The target is a PCC domain-containing protein from Glycomycetaceae, possibly a single domain of it: MSLDRHRRNDMLALEIRDAELLTELAEQLKEKGIDRAALSVIGGVDSFTIITMSALSAEDRNEYAYDQPAELTGTGELVDGELHVHVSCGLEGGKARVGHLKEAHVRTWFAKVHVTPL

The starting binder is a nanobody, numbered sequentially along its chain: QVQLVESGGGLVQAGGSLRLSCAASGRTSSVNAVGWFRQAPGKEREIVGAILFAERVYYYADSVRGRVTISRDYAQNTVYLQMNSLKPEDTAVYYCAALQSSEVDTMIKQGEYAYWGQGTQVTVSS

In silico complex, binder last:
């Protein structure tokens, strides 16, 4: 009976290199048979795209693509195979751009994702 | 004072491509972004996309996302709008405009743009 097997906070650490972060993360999670998890992300990305809500309406969203490197941190979830990640991207001079992550390209450095299966 | 001149408009068949150019002259050091807008007959002018130079951030309206790309040639002070997979609905006068603000949220606000070009006609035939 698999439910009485003790799942002692077994975190996984996944590494992403030379790839689009969300696409590669989804592939690695699928390969490991994980379809529900909590996620924590840390990495260096060469570019990223975030989505933010309009100040006038939460239903209106704006997508901004940043062609510059960033120190990315994020938290997210995997639910039924779908990734949802919110990020803070640290830019030159210590500015931050934050939002719902649409994509991020990892080329120069790498990203680590700590995965807590649920 | 900044002057903007659009070029590259014309007649194109649906499914085709065009590249518009926005050449800037004058006190261009005060320009922090260029936005592309369009106005179809009987419609309000709407944003197509924009680039904020220093942060290298791009915006594209939902109606054109995936079909347009903005790029910049620093040496010629020119911003381009590459339009692919054109539809009859893309028929409009296209304007480029210059923004002096450096705030990301202002790049989508038509009223924040200080300088405007004369416009170039794009006509997409079925």
């Amino acid at each position: 009976m698999s439910l009485d097997r003790h799942r002692r906070n077994d975190m996984l650490a996944l590494e992403i290199r030379d790839a689009e972060l969300l696409t590669e993360l989804a592939e690695q999670l699928k390969e490991k048979g994980i379809d529900r998890a909590a996620l924590s992300v840390i990495g260096g990305v060469d570019s990223f795209t975030i989505i933010t809500m309009s100040a006038l309406s939460a239903e209106d969203r704006n997508e901004y693509a940043y062609d510059q490197p960033a120190e990315l941190t994020g938290t997210g979830e995997l639910v039924d195979g779908e990734l949802h990640v919110h990020v803070s991207c640290g830019l030159e001079g210590g500015k931050a751009r934050v939002g719902h992550l649409k994509e991020a390209h990892v080329r120069t450095w790498f990203a680590k994702v700590h995965v807590t299966p649920l | 004072q900044v002057q903007l001149v659009e070029s590259g408009g014309g007649l194109v068949q649906a499914g085709g491509s065009l590249r518009l150019s926005c050449a800037a002259s004058g006190r261009t050091s005060s320009v922090n972004a260029v936005g592309w807008f369009r106005q179809a007959p009987g419609k309000e002018r709407e944003i197509v996309g924009a680039i904020l130079f220093a942060e290298r951030v791009y915006y594209y309206a939902d109606s054109v996302r995936g079909r347009v790309t903005i790029s910049r040639d620093y040496a010629q002070n020119t911003v381009y709008l590459q339009m692919n997979s054109l539809k009859p609905e893309d028929t409009a006068v296209y304007y480029c405009a210059a923004l002096q603000s450096s705030e990301v949220d202002t790049m989508i606000k038509q009223g924040e743009y200080a300088y405007w070009g004369q416009g170039t006609q794009v006509t997409v035939s079925s």

The site centres on a target strand that includes E63, Y64, A65 and Y66, followed by a loop bearing D67 and Q68, with R97 nearby. The nanobody lays CDR2 along this strand, while CDR3 and the framework add contacts. Nothing here has been tested in the lab: all structures and effects on binding are model predictions. Each variant is built on and compared with the reference, the best design so far.

In CDR2, V57 rests against the target's Y64 and Y66. What does V57->T do?

Result: It is predicted to weaken binding greatly, and no reliable pose emerges. Threonine has nearly the shape of valine but trades a methyl for a hydroxyl, which suggests that the two rings prefer a nonpolar neighbour.

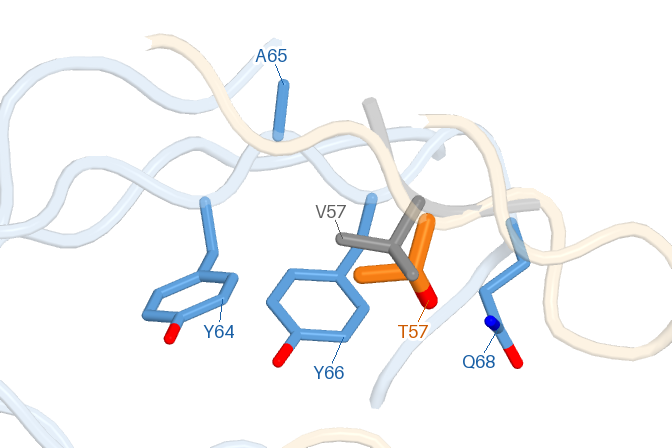
V57->T beside target Y64, A65, Y66 and Q68, with the old side chain gray, the new one orange and the target's residues blue. Each close-up shows one of several predicted models, with close polar atoms joined by dashes; a bond that most other predictions lack is treated as absent in the text.

The CDR2 residue R56 meets target D67 through a backbone hydrogen bond, packing and a salt bridge, while Y59 lies against target Y64. How do R56->F and Y59->R fare together?

Result: The pair is predicted to be strongly deleterious, and the model cannot place the binder with confidence. Losing the charge that complements D67 could be responsible, as could adding one beside Y64; this variant cannot separate them.

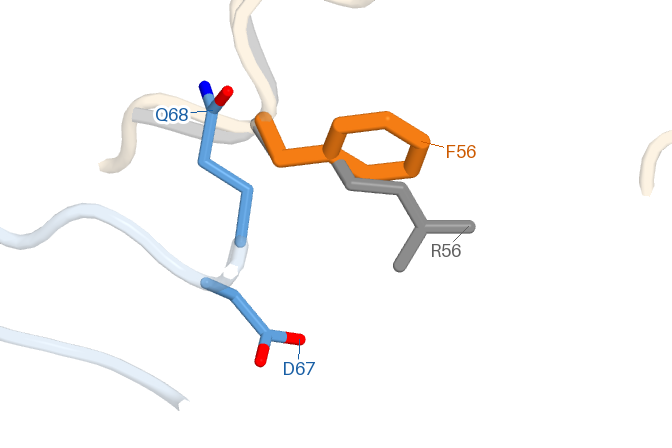
R56->F near target D67 and Q68.

What if V57->L puts a larger hydrocarbon where valine touches the target's Y64 and Y66?

Result: The substitution is predicted to weaken binding. Leucine still touches both rings, and binder Y60 gains a backbone hydrogen bond with target E63, but binder M107 loses contact with Y64. Being nonpolar is apparently not enough; valine's compact shape may fit better.

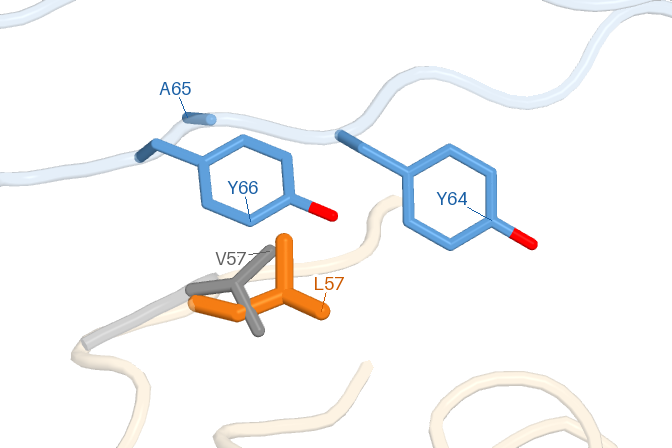
V57->L with target Y64, A65 and Y66.

R56 holds target D67 by both backbone and side chain. What follows from R56->P alone?

Result: A large loss of binding is predicted, with no dependable pose. Proline has neither a positive charge nor a backbone NH, and it restricts the chain's shape, so it could disrupt both ways of holding D67.

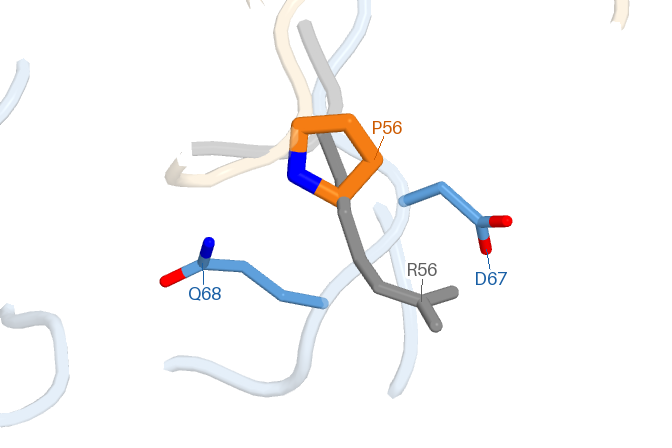
R56->P next to target D67 and Q68.

How does V57->N, which offers an amide, do in valine's place against the target's Y64 and Y66?

Result: It is predicted to be highly deleterious, and the binder's position is left uncertain. As with threonine, a polar group probably pays to shed water here and gets too little back.

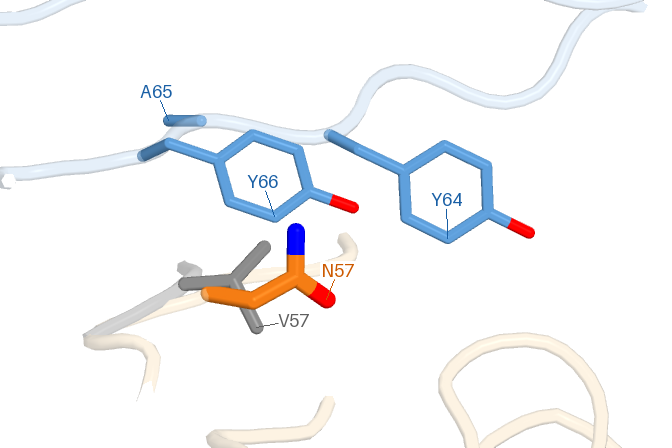
V57->N alongside target Y64, A65 and Y66.

In CDR3, I108 only grazes the target's N62 and Y64. What comes of shortening it with I108->V?

Result: This is predicted to weaken binding. Valine does settle against Y64, so the contacts do not explain the decline.

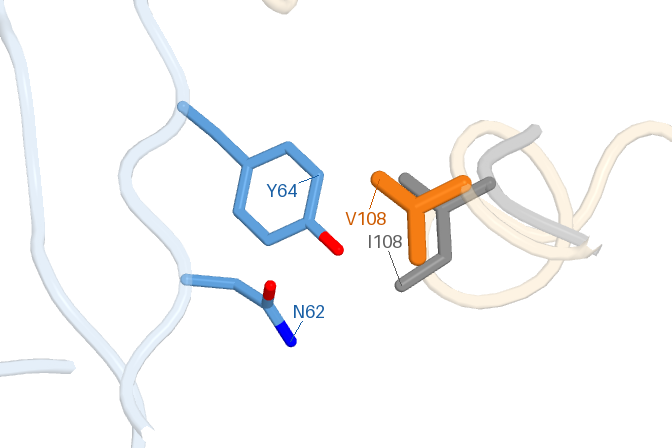
I108->V near target N62 and Y64.

And I108->L, which keeps the size but moves the branch of this side chain at the fringe of target N62 and Y64?

Result: It is predicted to be deleterious, although leucine packs against N62. Isoleucine may help shape the nanobody's own loop, but the target contacts cannot establish that.

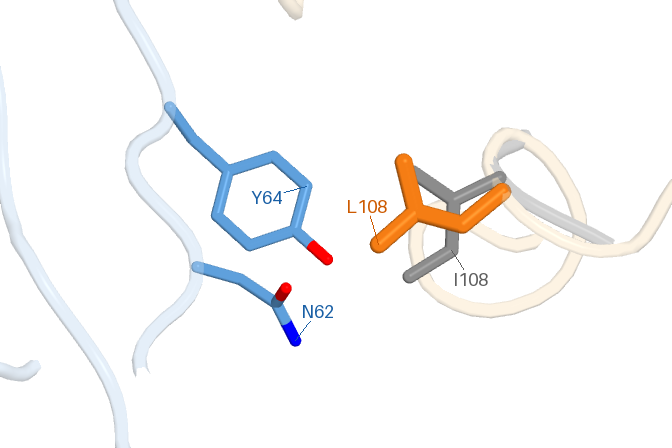
I108->L near target N62 and Y64.

S29 in CDR1 has no lasting contact with the target, and Y59 leans on target Y64. What happens when S29->D is combined with Y59->M?

Result: The pair is predicted to strengthen binding, and this variant becomes the reference. D29 stays clear of the target, while M59 reaches both N62 and Y64. Binder Y60 now packs against target E63 and forms a backbone hydrogen bond with it.

There are apparent costs: binder D62 approaches the like-charged target D60, binder R65 loses its salt bridge to target E63, and binder V57 and M107 leave target Y64. A flexible methionine may let the strands pair further, but neither substitution is tested alone, so credit cannot be assigned.

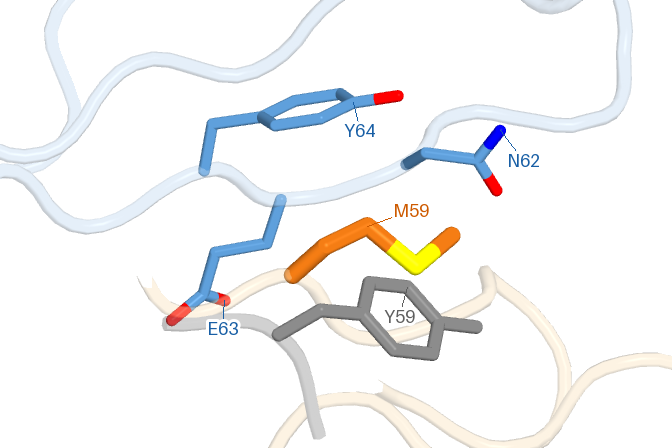
Y59->M with target N62, E63 and Y64.

In this reference, I108 just brushes target Y64. What does I108->L do in that setting?

Result: It is predicted to weaken binding. Leucine makes only faint contact with the target's N62 and Y64, which offers no clear explanation. Isoleucine is preferred in both backgrounds.

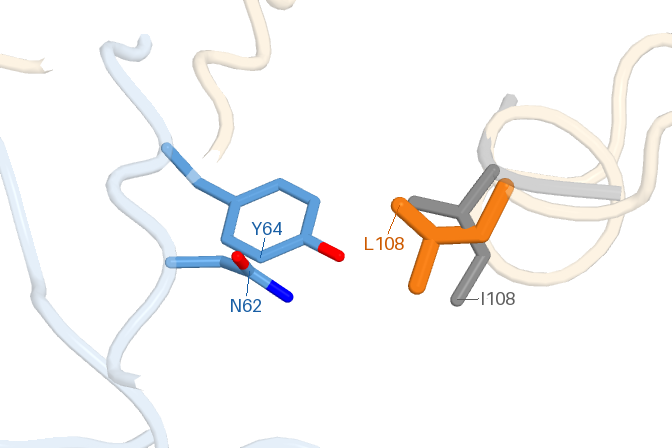
I108->L in the M59 background, near target N62 and Y64.

Binder V57 now rests on target Y66 alone. How does V57->N fare here?

Result: The substitution is predicted to be strongly deleterious. Asparagine packs against Y66 and hydrogen-bonds to it and to the backbone of target A65, while binder D62 loses a backbone hydrogen bond to target N62. The new bonds probably fail to repay the cost of burying an amide.

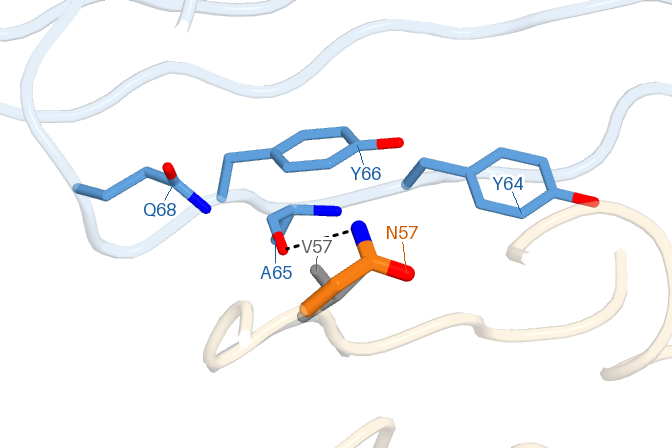
V57->N in the M59 background, with target Y64, A65, Y66 and Q68.

A114 in CDR3 makes no consistent target contact. What is the effect of A114->V?

Result: It is predicted to be neutral and is not carried forward. Valine is also out of contact, so its extra bulk presumably has nothing on the target to act on.

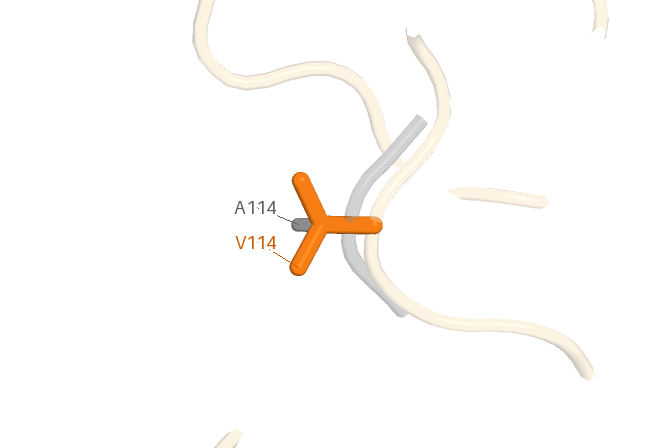
A114->V, with no target residue close enough to be drawn.

The backbone of Y58, in CDR2, hydrogen-bonds to that of target A65. What does removing its hydroxyl with Y58->F do?

Result: Predicted binding is essentially unchanged, and the reference keeps tyrosine. Phenylalanine makes the same backbone bond, suggesting that the hydroxyl adds little.

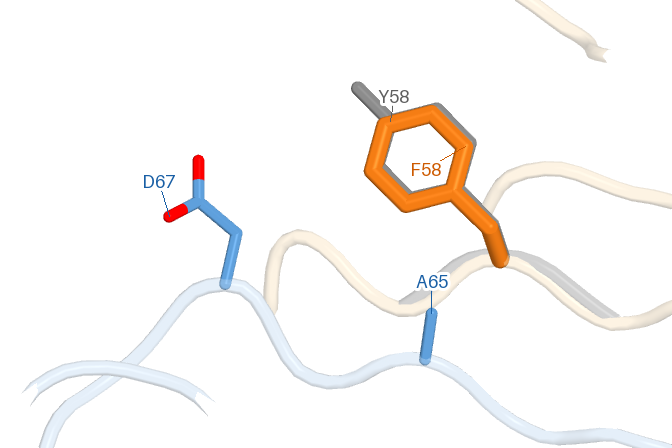
Y58->F beside target A65 and D67.

E55 in CDR2 has a backbone hydrogen bond to target Q68 and, in this reference, a salt bridge with target K95; V57 touches target Y66. What about E55->R with V57->Q?

Result: Together they are predicted to weaken binding severely, and no convincing pose is found. Arginine could be repelled by the target's K95 and R97, and glutamine makes position 57 polar. Either might suffice.

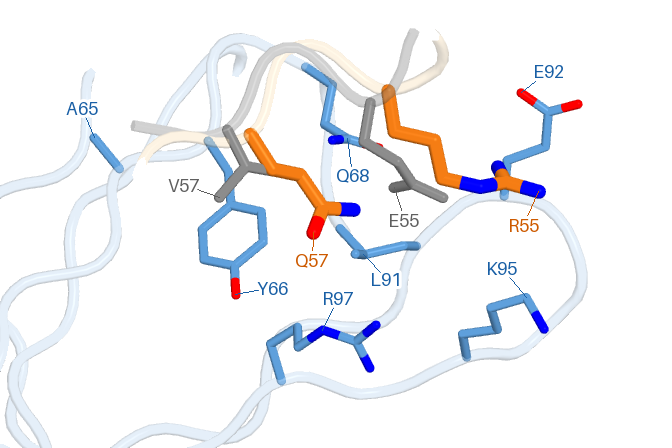
V57->Q and E55->R with target A65, Y66, Q68, L91, E92, K95 and R97.

Suppose the same two residues, E55 by target Q68 and K95 and V57 on target Y66, undergo E55->L and V57->D. What then?

Result: This combination is predicted to be highly deleterious, and the complex cannot be modelled reliably. Leucine cannot make the salt bridge, and aspartate brings a charge where valine seems to fit best. Since polar residues at 57 fare badly on their own, neither double variant shows that E55 is essential.

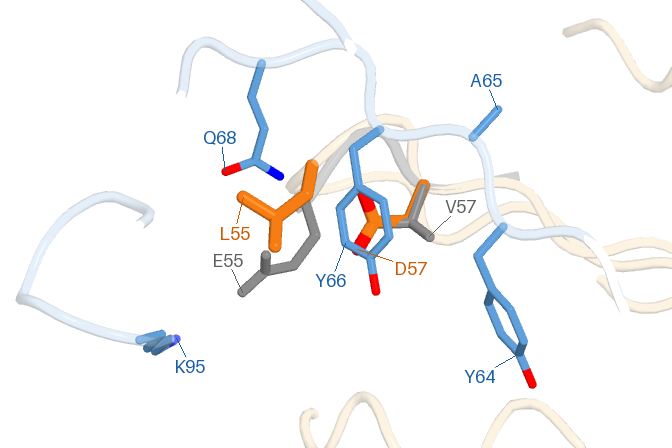
V57->D and E55->L, laid onto the earlier design's pose, with target Y64, A65, Y66, Q68 and K95.

Binder M59 lies across the target's N62 and Y64. What does the branched side chain of M59->L bring?

Result: It is predicted to be beneficial, and the variant becomes the reference. Leucine packs against Y64 alone. Being less flexible than methionine, it may lose less freedom on binding, or simply match the ring better.

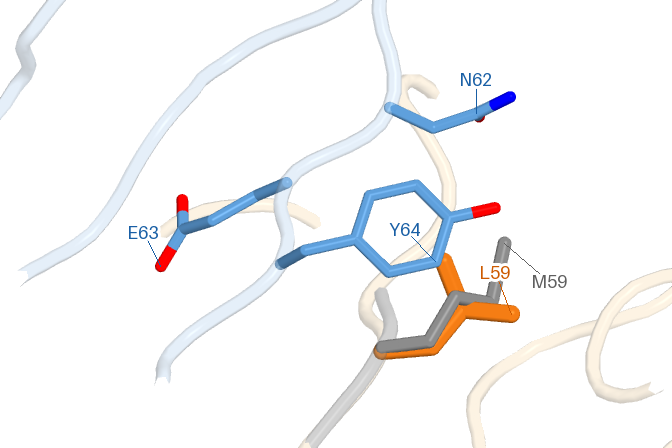
M59->L with target N62, E63 and Y64.

With L59 seated on target Y64, how does the aromatic ring of L59->F compare?

Result: The substitution is predicted to weaken binding. Phenylalanine touches target N62 as well as Y64, so a wider reach is no advantage in itself. The rigid ring may be too bulky for this spot.

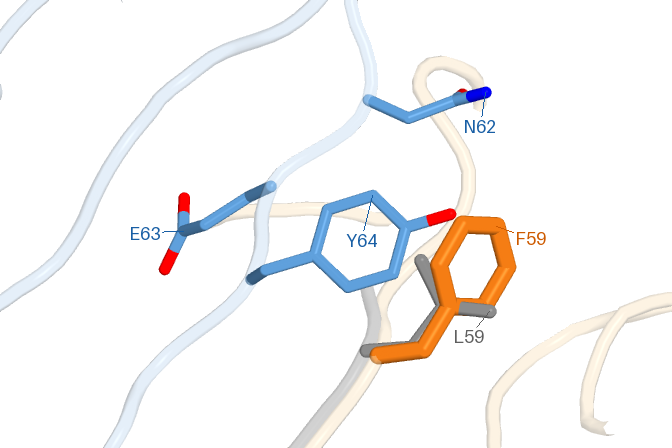
L59->F with target N62, E63 and Y64.

What if L59->R replaces that leucine on target Y64 with a long, charged side chain?

Result: It is predicted to weaken binding sharply. Arginine packs against the target's N62 and Y64 and hydrogen-bonds to N62, but binder Y60 loses both its packing and its backbone bond with target E63. Binder R65 also comes close to the like-charged target K102.

In the other direction, binder E55 gains a salt bridge with target R97, V57 regains target Y64, and binder D62 moves away from target D60. The interface seems to shift to accommodate arginine, at the expense of strand pairing.

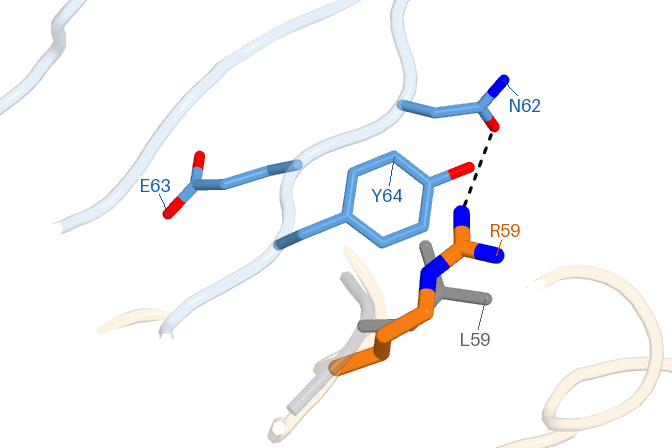
L59->R with target N62, E63 and Y64.

In CDR3, V104 sits against the target's Y64, Y66 and R97. What does a negative charge do there, through V104->D?

Result: It is predicted to strengthen binding, and this variant becomes the reference. Aspartate gives up Y64 but still packs against Y66, hydrogen-bonds to it and forms a salt bridge with R97. Having both a donor and an opposite charge within reach probably repays the loss of nonpolar contact.

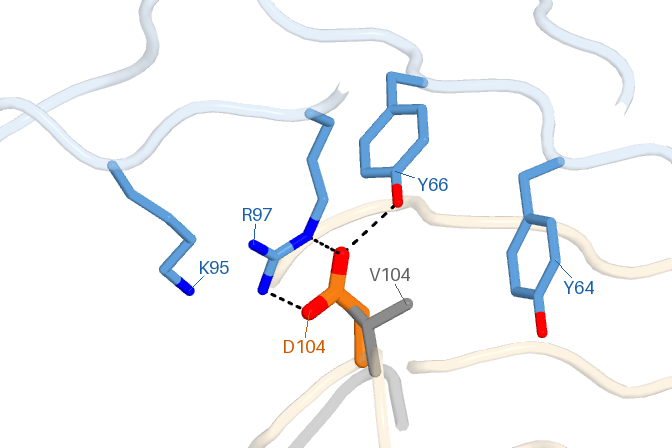
V104->D with target Y64, Y66, K95 and R97.

The best design overall carries S29->D, Y59->L and V104->D. It is predicted to bind far better than the starting nanobody, with a confidently modelled interface: QVQLVESGGGLVQAGGSLRLSCAASGRTDSVNAVGWFRQAPGKEREIVGAILFAERVYLYADSVRGRVTISRDYAQNTVYLQMNSLKPEDTAVYYCAALQSSEDDTMIKQGEYAYWGQGTQVTVSS

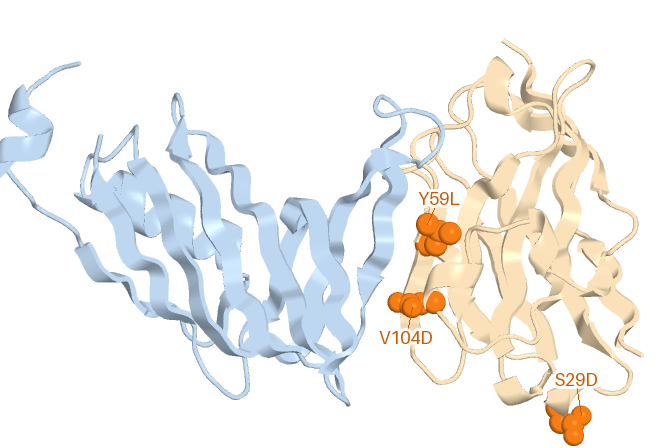
The whole final complex, with the target pale blue, the binder pale orange and side chains that differ from the start as orange spheres.

What does this target want from a binder? The predictions favor a strand running alongside its own, with the backbones of binder R56, Y58 and Y60 hydrogen-bonded to target D67, A65 and E63. At one end, R56 adds a salt bridge to D67 and the E55 backbone bonds to target Q68. At the other, framework D62 and R65 pack against the target around R61 and N62, though these two are never varied.

Along that strand, the preferred side chains are compact and nonpolar: valine at 57 against target Y66, and leucine at 59 against target Y64. By the target's positive patch, the predictions favor acidic residues. Binder D104 pairs with R97, and E103, whose contribution is untested, pairs with K95. Isoleucine is best kept at 108 despite its slight contact, whereas phenylalanine at 58 and valine at 114 make little difference.

The predictions argue against proline at 56, polar or larger residues at 57, and an aromatic ring or especially a positive charge at 59. An added hydrogen bond is no guarantee of improvement: a polar group is favored at 104, where it finds a complementary charge, but not at 57 or 59, where close nonpolar packing appears to matter more.